The target, sulfur carrier protein ThiS from Sporomusaceae: MTLTINGKEEIVANGTTLAALIQEKGLKPAVIVVEYNGTIVKKEEWPNIILKNTDCLEIVAFIGGG

The starting nanobody (VHH): EVQLLESGGGEVQPGGSLRLSCAASGFALSKSHMSWYRQAPGKQREWVSTILRTGRTLYAESVKGRFTISRDNAKNTLYLQMSSLRAEDTAVYYCAKNDYDGPIADGFDFSWGQGTLVTVKP

Predicted complex (target, then binder):
């Protein structure tokens, strides 16, 4: 399936959860915020979100005391 | 080449207002997450505000309700409207380009301006 992540298309395996995607990319949950299809989603929700074709993710990392 | 140039800093009385600007070149500001950070003397650089590529805004709790981040995509310029300024807001303010294109880890790829000083007088 094809997602848009930060405005760029990426191909992701069918059935991938948001939690799995974050893990595969080596992202640290404590320093990112994720907007899923226009809604901020907490890390507790990520395992329950199964990504679909045309989903949009915005992923932002913070540094320092953020 | 990505360049960020902050301006608009200065001295202001407590309770006053300033608007900071960050002129961007080398990329389209609308295609990136953009942030303001600040660094007070003797302290670590701290996050202030972010505007996502989509236009959603995020604020540190210490500035929520007092600061407003915005952008003008036609001028390729990021703004921070600061009001109700306090002594603890005294810092050098930095514009930052938050980009996901590289690996995202503790070494997240950021482009920074040189900063603009804001001083809130006693």
């Amino acid at each position: 399936m094809t997602l848009t992540i930060n405005g760029k298309e990426e191909i992701v395996a069918n059935g991938t959860t948001l939690a799995a995607l974050i893990q595969e990319k080596g992202l640290k949950p404590a320093v990112i915020v994720v907007e899923y299809n226009g809604t901020i989603v907490k890390k507790e929700e990520w395992p329950n979100i199964i990504l679909k074709n045309t989903d949009c993710l915005e992923i932002v990392a913070f540094i320092g005391g953020g | 080449e990505v360049q960020l140039l902050e301006s608009g800093g200065g001295e202001v009385q407590p309770g006053g207002s300033l608007r900071l600007s960050c002129a961007a070149s080398g990329f389209a500001l609308s295609k990136s997450h953009m942030s303001w950070y600040r660094q007070a003397p003797g302290k670590q650089r701290e996050w202030v505000s972010t505007i996502l590529r989509t236009g959603r805004t995020l604020y540190a709790e210490s500035v929520k309700g007092r600061f407003t981040i915005s952008r003008d995509n036609a001028k390729n310029t990021l703004y921070l409207q600061m009001s109700s300024l306090r002594a603890e807001d005294t810092a050098v303010y930095y514009c930052a380009k938050n980009d996901y294109d590289g690996p995202i880890a503790d070494g997240f790829d950021f482009s920074w301006g040189q900063g603009t000083l804001v001083t809130v007088k006693p």

The site centered on the target strand from E58 to A61 and the loop residues F62 and I63, flanked by target N6, K25, L27, E35 and I40. The binder's CDR2 faced the acidic target residues E35 and E58, while H33 in CDR1 met the strand. CDR3 reached target K25, L27 and A61, and framework residues Y37, W47 and W112 covered target F62 and I63.

Numbering is sequential along each chain rather than by an antibody scheme, and residues belong to the binder unless marked as the target's. Structures and outcomes were computed, not measured, so every verdict on binding is a prediction from a modeled interface.

The first design carried N98F in CDR3 and was predicted to bind better than the start. N98 had hydrogen-bonded to the backbone of target A61, whereas the phenylalanine lay against target V60 and A61. Covering these small nonpolar side chains was apparently worth more than the polar bond. This design became the incumbent, the best so far and the base for further mutations.

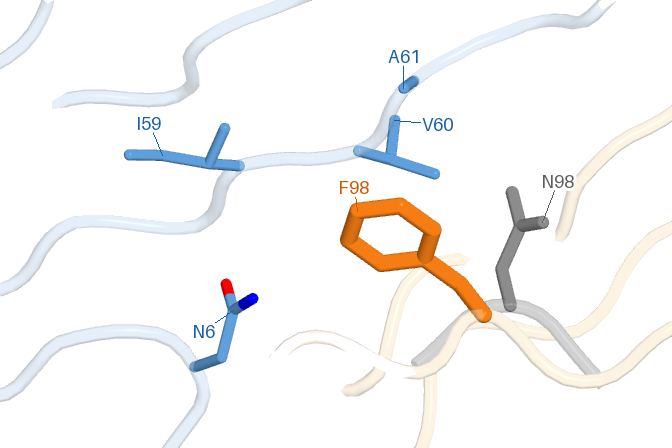
Close-up of N98F, with the old side chain in gray, the new one in orange, and target N6, I59, V60 and A61 in blue. Dashes in these pictures mark polar contacts in a single prediction; some don't hold up in repeat predictions, and the text doesn't count them.

R53Y, in CDR2, ranked far worse than the incumbent. R53 had formed a salt bridge with target E58 and rested against target N6 and G7. The mutant could not be placed reliably, so its contacts were unknown, but losing the positive charge beside that glutamate was a plausible cause.

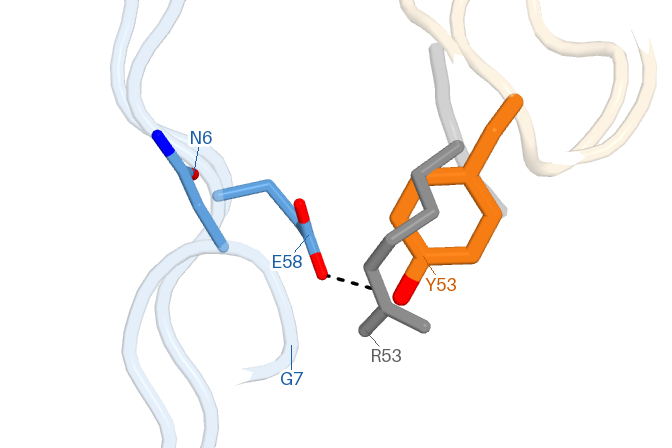
R53Y is shown with target N6, G7 and E58.

With R53Q and R56I together, predicted affinity decreased sharply. Q53 still hydrogen-bonded to target E58, and I56 still touched target E35 and I40. However, the salt bridges to both glutamates were gone, as was the bond from R56 to the backbone of target G38. H33 also lost its bond to the backbone of target I59. Neutral contact seemed a poor substitute for charge pairing, though neither mutation was tested alone.

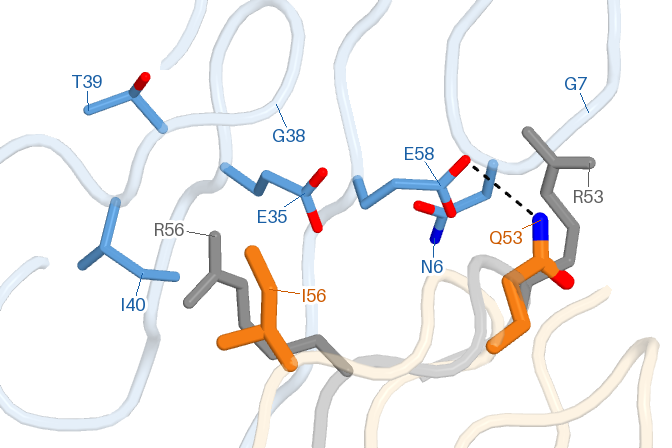
R53Q and R56I are shown with target N6, E35, G38, I40 and E58.

L52R made the binder far less likely to bind, by the model. L52, in CDR2, had sat against target E35 and V60, and the arginine variant gave no dependable structure. A long, charged side chain may have fitted poorly beside the valine, even with a glutamate close by.

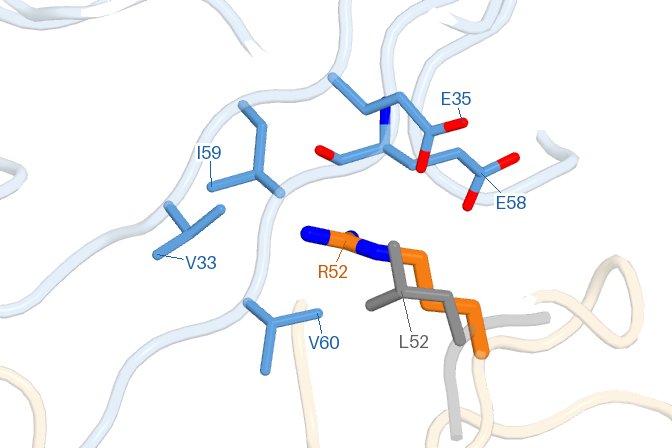
L52R is shown with target V33, E35, E58 and V60.

The next design paired H33F with P103N and was predicted to bind much worse. H33 had hydrogen-bonded to target N6 and the backbone of target I59. Phenylalanine covered much the same surface but had no ring nitrogens to make those bonds, and new framework contacts with target G65 did not compensate. Position 103 only grazed target K25 before and after, making H33F the likelier cause, though it was not isolated.

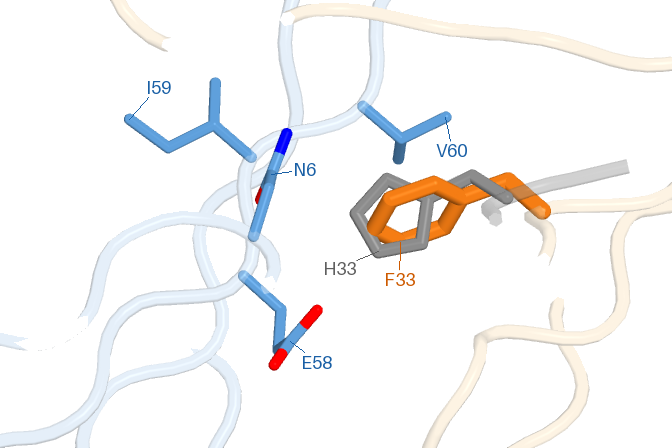
H33F is shown with target N6, E58, I59 and V60.

Y100W and P103S, both in CDR3, improved predicted binding. In the incumbent, Y100 had contacted only target K25, to which it hydrogen-bonded. Tryptophan gave up that bond but spread across target I5, K25, L27 and I59, and A105 gained a backbone-to-backbone hydrogen bond with target K25. S103 remained at the margin. The larger ring probably suited this mostly aliphatic patch, although removing the proline may also have let the loop settle. Both mutations joined N98F in the new incumbent.

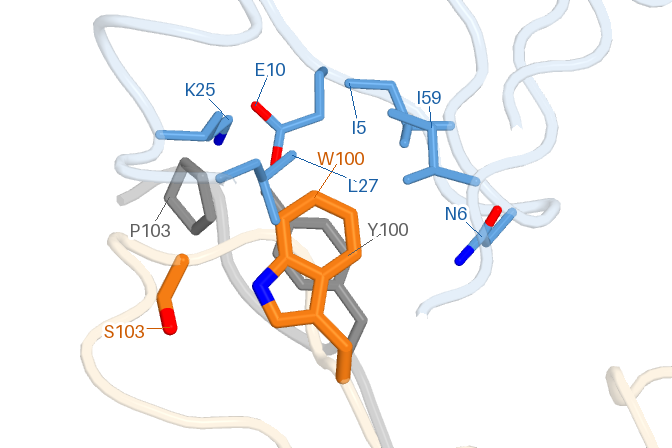
Y100W and P103S are shown with target I5, K25, L27 and I59.

A design combining T54I, L58Y and F98I ranked far worse. In the incumbent, T54 hydrogen-bonded to target E35, L58 touched target V33, and F98 covered target V60 and A61. No trustworthy arrangement emerged for the mutant. The lost hydroxyl at 54, the added bulk at 58 and the missing ring at 98 could each have contributed.

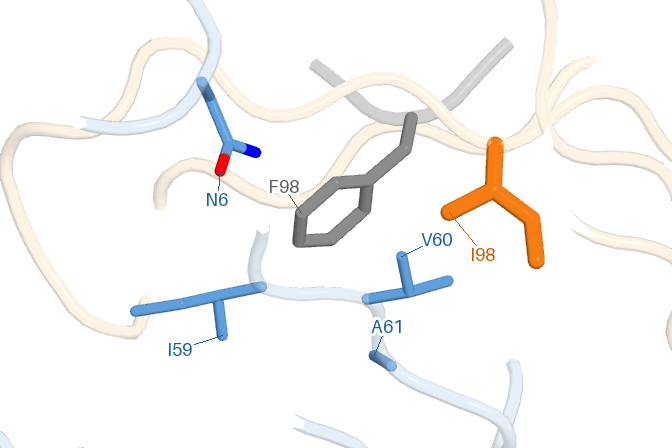
F98I is shown with target N6, I59, V60 and A61.

I104P, F108I and F110Y together left predicted binding essentially unchanged. Proline kept the contact that I104 had made with target K25. I108 held on to target A61 but no longer reached target L27 or I32. Y110 stayed against target I63 and added a hydrogen bond to the backbone of target A61, while R56 regained close contact with target E35. Gains and losses may have canceled, and the incumbent stayed.

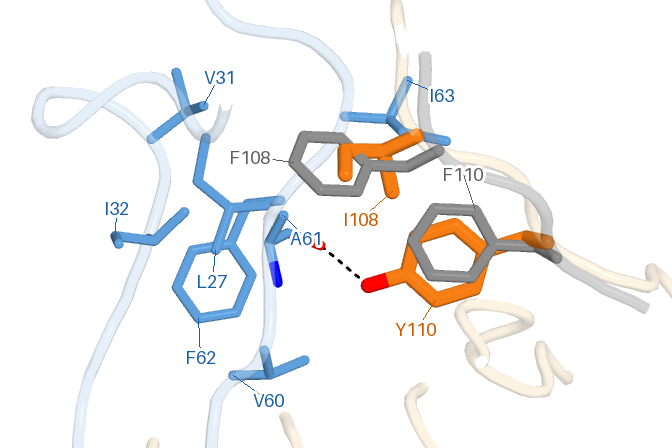
F108I and F110Y are shown with target L27, I32, A61 and I63.

F108I alone ranked about the same as the incumbent. The phenylalanine's contacts with target L27, I32 and A61 shrank to a glancing touch on target L27, while A105 picked up target G26. The ring at 108 therefore appeared dispensable, but the mutation offered no advantage and was not kept.

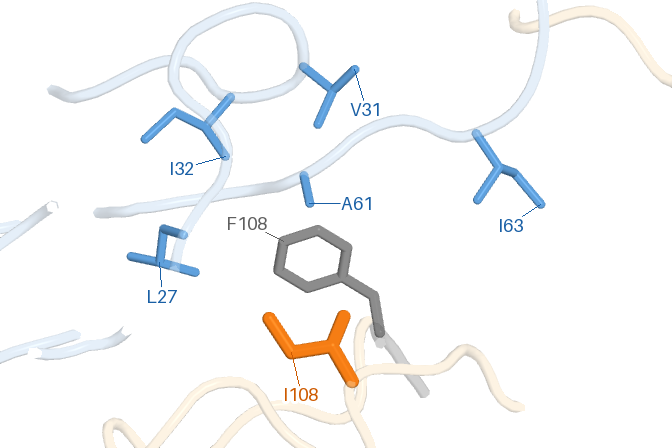
F108I is shown with target L27, I32, A61 and I63.

Combining H33N, L52K and F108W greatly reduced predicted binding. The shorter N33 touched only target V60, without the histidine's hydrogen bonds. K52 formed a salt bridge with target E35 and bonded to the backbone of target E58, but it left target V60, and T54 lost its bond to target E35. W108 lay on target A61 and I63. The blame could not be divided, but a new salt bridge was not enough to offset the other changes.

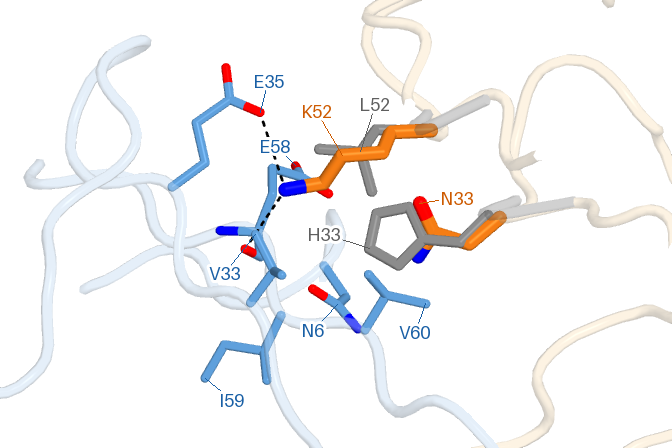
H33N and L52K are shown with target N6, E35, E58, I59 and V60.

The design with F98N and A105S was predicted to bind far worse. Restoring asparagine left position 98 only brushing target I59, V60 and A61, without the backbone bond it had made at the start. S105 preserved the main-chain bond to target K25. The loss thus pointed to position 98, in agreement with the first design.

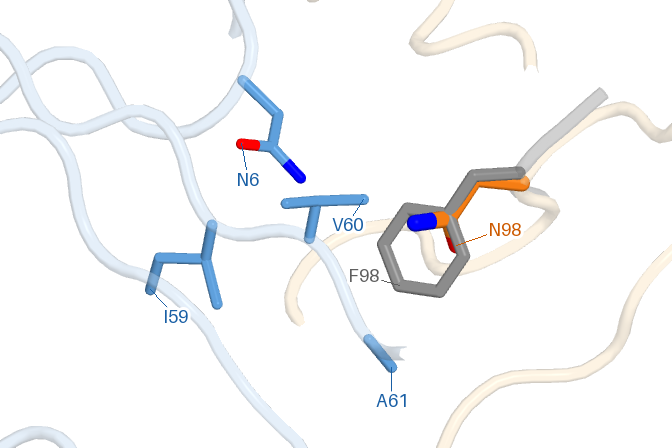
F98N is shown with target N6, I59, V60 and A61.

With F98Y and S103Q, predicted affinity held about level. Tyrosine kept the ring against target V60 and A61 and extended to target I59, while Q103, like serine, hardly met target K25. W100 gained contact with target N6, and F108 lost target L27. Position 98 seemed to accept either six-membered ring, and the incumbent was retained.

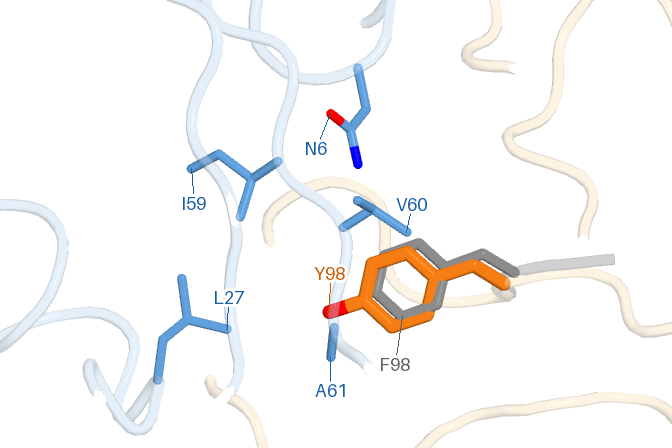
F98Y is shown with target N6, L27, I59, V60 and A61.

L58Y with G102K ranked far below the incumbent. Position 58 shifted from target V33 to target I40, and both the L52 contact and the T54 hydrogen bond with target E35 disappeared. In CDR3, K102 only skimmed target E10 and K25, and the backbone bonds from positions 102 and 105 to target K25 were lost. Tyrosine may have crowded CDR2, and glycine may have allowed a loop shape that lysine disfavored, but the effects were not separated.

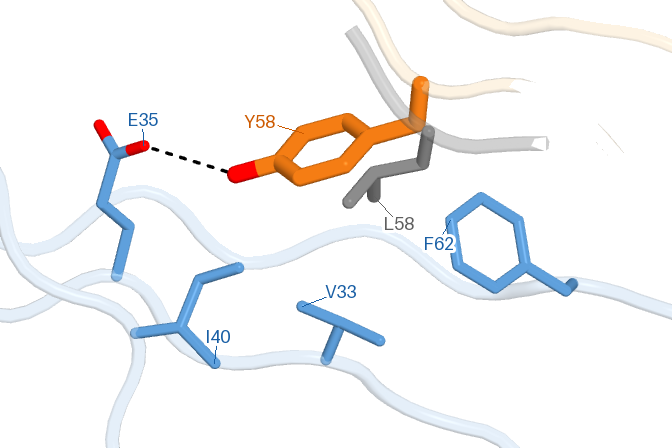
L58Y is shown with target V33, E35, I40 and F62.

F98H and A105S gave a design that was less likely to bind, by the model. Histidine kept target V60 but lost target A61, and this time S105 lacked the backbone bond to target K25. The drop was smaller than with F98N, which also came with A105S. This suggested that a small polar ring replaced phenylalanine better than an amide did.

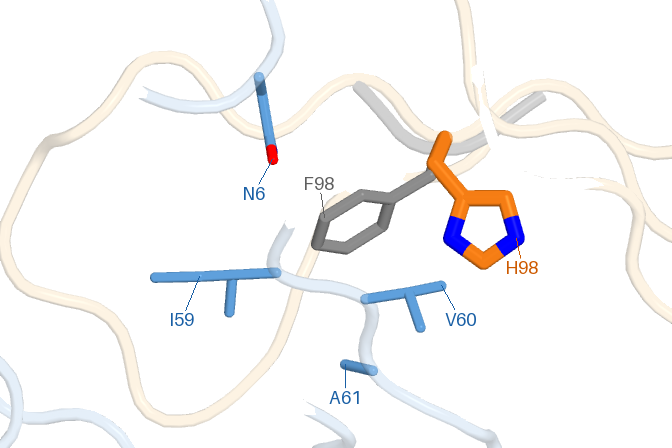
F98H is shown with target N6, I59, V60 and A61.

For H33Y with F110Y, predicted affinity decreased steeply. Y33 hydrogen-bonded to target N6 and E58 but not to the backbone of target I59, and R53 lost contact with target N6. Y110 again bonded to the backbone of target A61. Because F110Y had been tolerated in an earlier combination, suspicion fell on position 33, where every replacement had lost the same backbone bond.

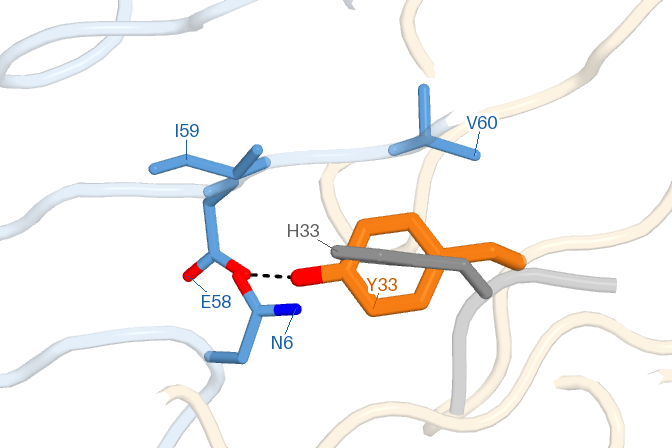
H33Y is shown with target N6, E58, I59 and V60.

A design carrying L29I, I104P and F110Y was predicted to bind better and became the incumbent. Position 29, in CDR1, had no stable contact with the target before or after, and P104 stayed against target K25. Y110 kept target I63 and added its bond to the backbone of target A61. R56 closed on target E35, while W100 lost target I5 and F108 lost target L27. The added bond may have helped, but I104P and F110Y had brought no gain alongside F108I, and the contacts did not clearly explain the difference.

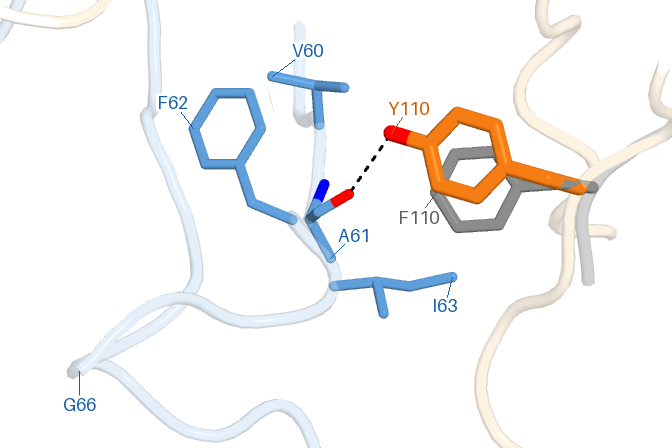
F110Y is shown with target V60, A61, F62 and I63.

That design was the best overall and ranked far better than the start. It carried L29I, N98F, Y100W, P103S, I104P and F110Y, and its interface was modeled with confidence.

Its sequence: EVQLLESGGGEVQPGGSLRLSCAASGFAISKSHMSWYRQAPGKQREWVSTILRTGRTLYAESVKGRFTISRDNAKNTLYLQMSSLRAEDTAVYYCAKFDWDGSPADGFDYSWGQGTLVTVKP

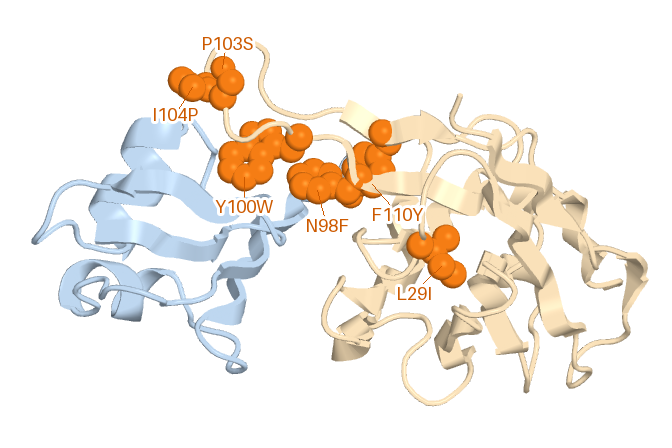
The whole final complex, with the target in pale blue, the binder in pale orange, and side chains that differ from the start as orange spheres.

Taken together, the predictions favored a binder that kept the original chemistry of its CDR1 and CDR2 contacts. That meant histidine at 33 for target N6 and the backbone of target I59, and arginines at 53 and 56 for target E58 and E35. It also meant threonine at 54 for target E35, and leucines at 52 and 58 against target V60 and V33. Every design that altered this set ranked far worse, although only R53Y and L52R were tested singly. Framework residues Y37, W47 and W112 covered target F62 and I63 and were never varied.

In CDR3, the predictions favored aromatic cover for nonpolar surface: phenylalanine or tyrosine at 98 over target V60 and A61, and probably tryptophan at 100 across target K25, L27 and I59. Tyrosine at 110 and glycine at 102 made hydrogen bonds to target A61 and K25, but were judged only in combinations. Positions 103, 104 and 108 tolerated some change. The choices to avoid, by the model, were a small polar residue at 98, a positive charge at 52, extra bulk at 58, neutral replacements for the CDR2 arginines, and any side chain at 33 that gave up the bond to the target's backbone.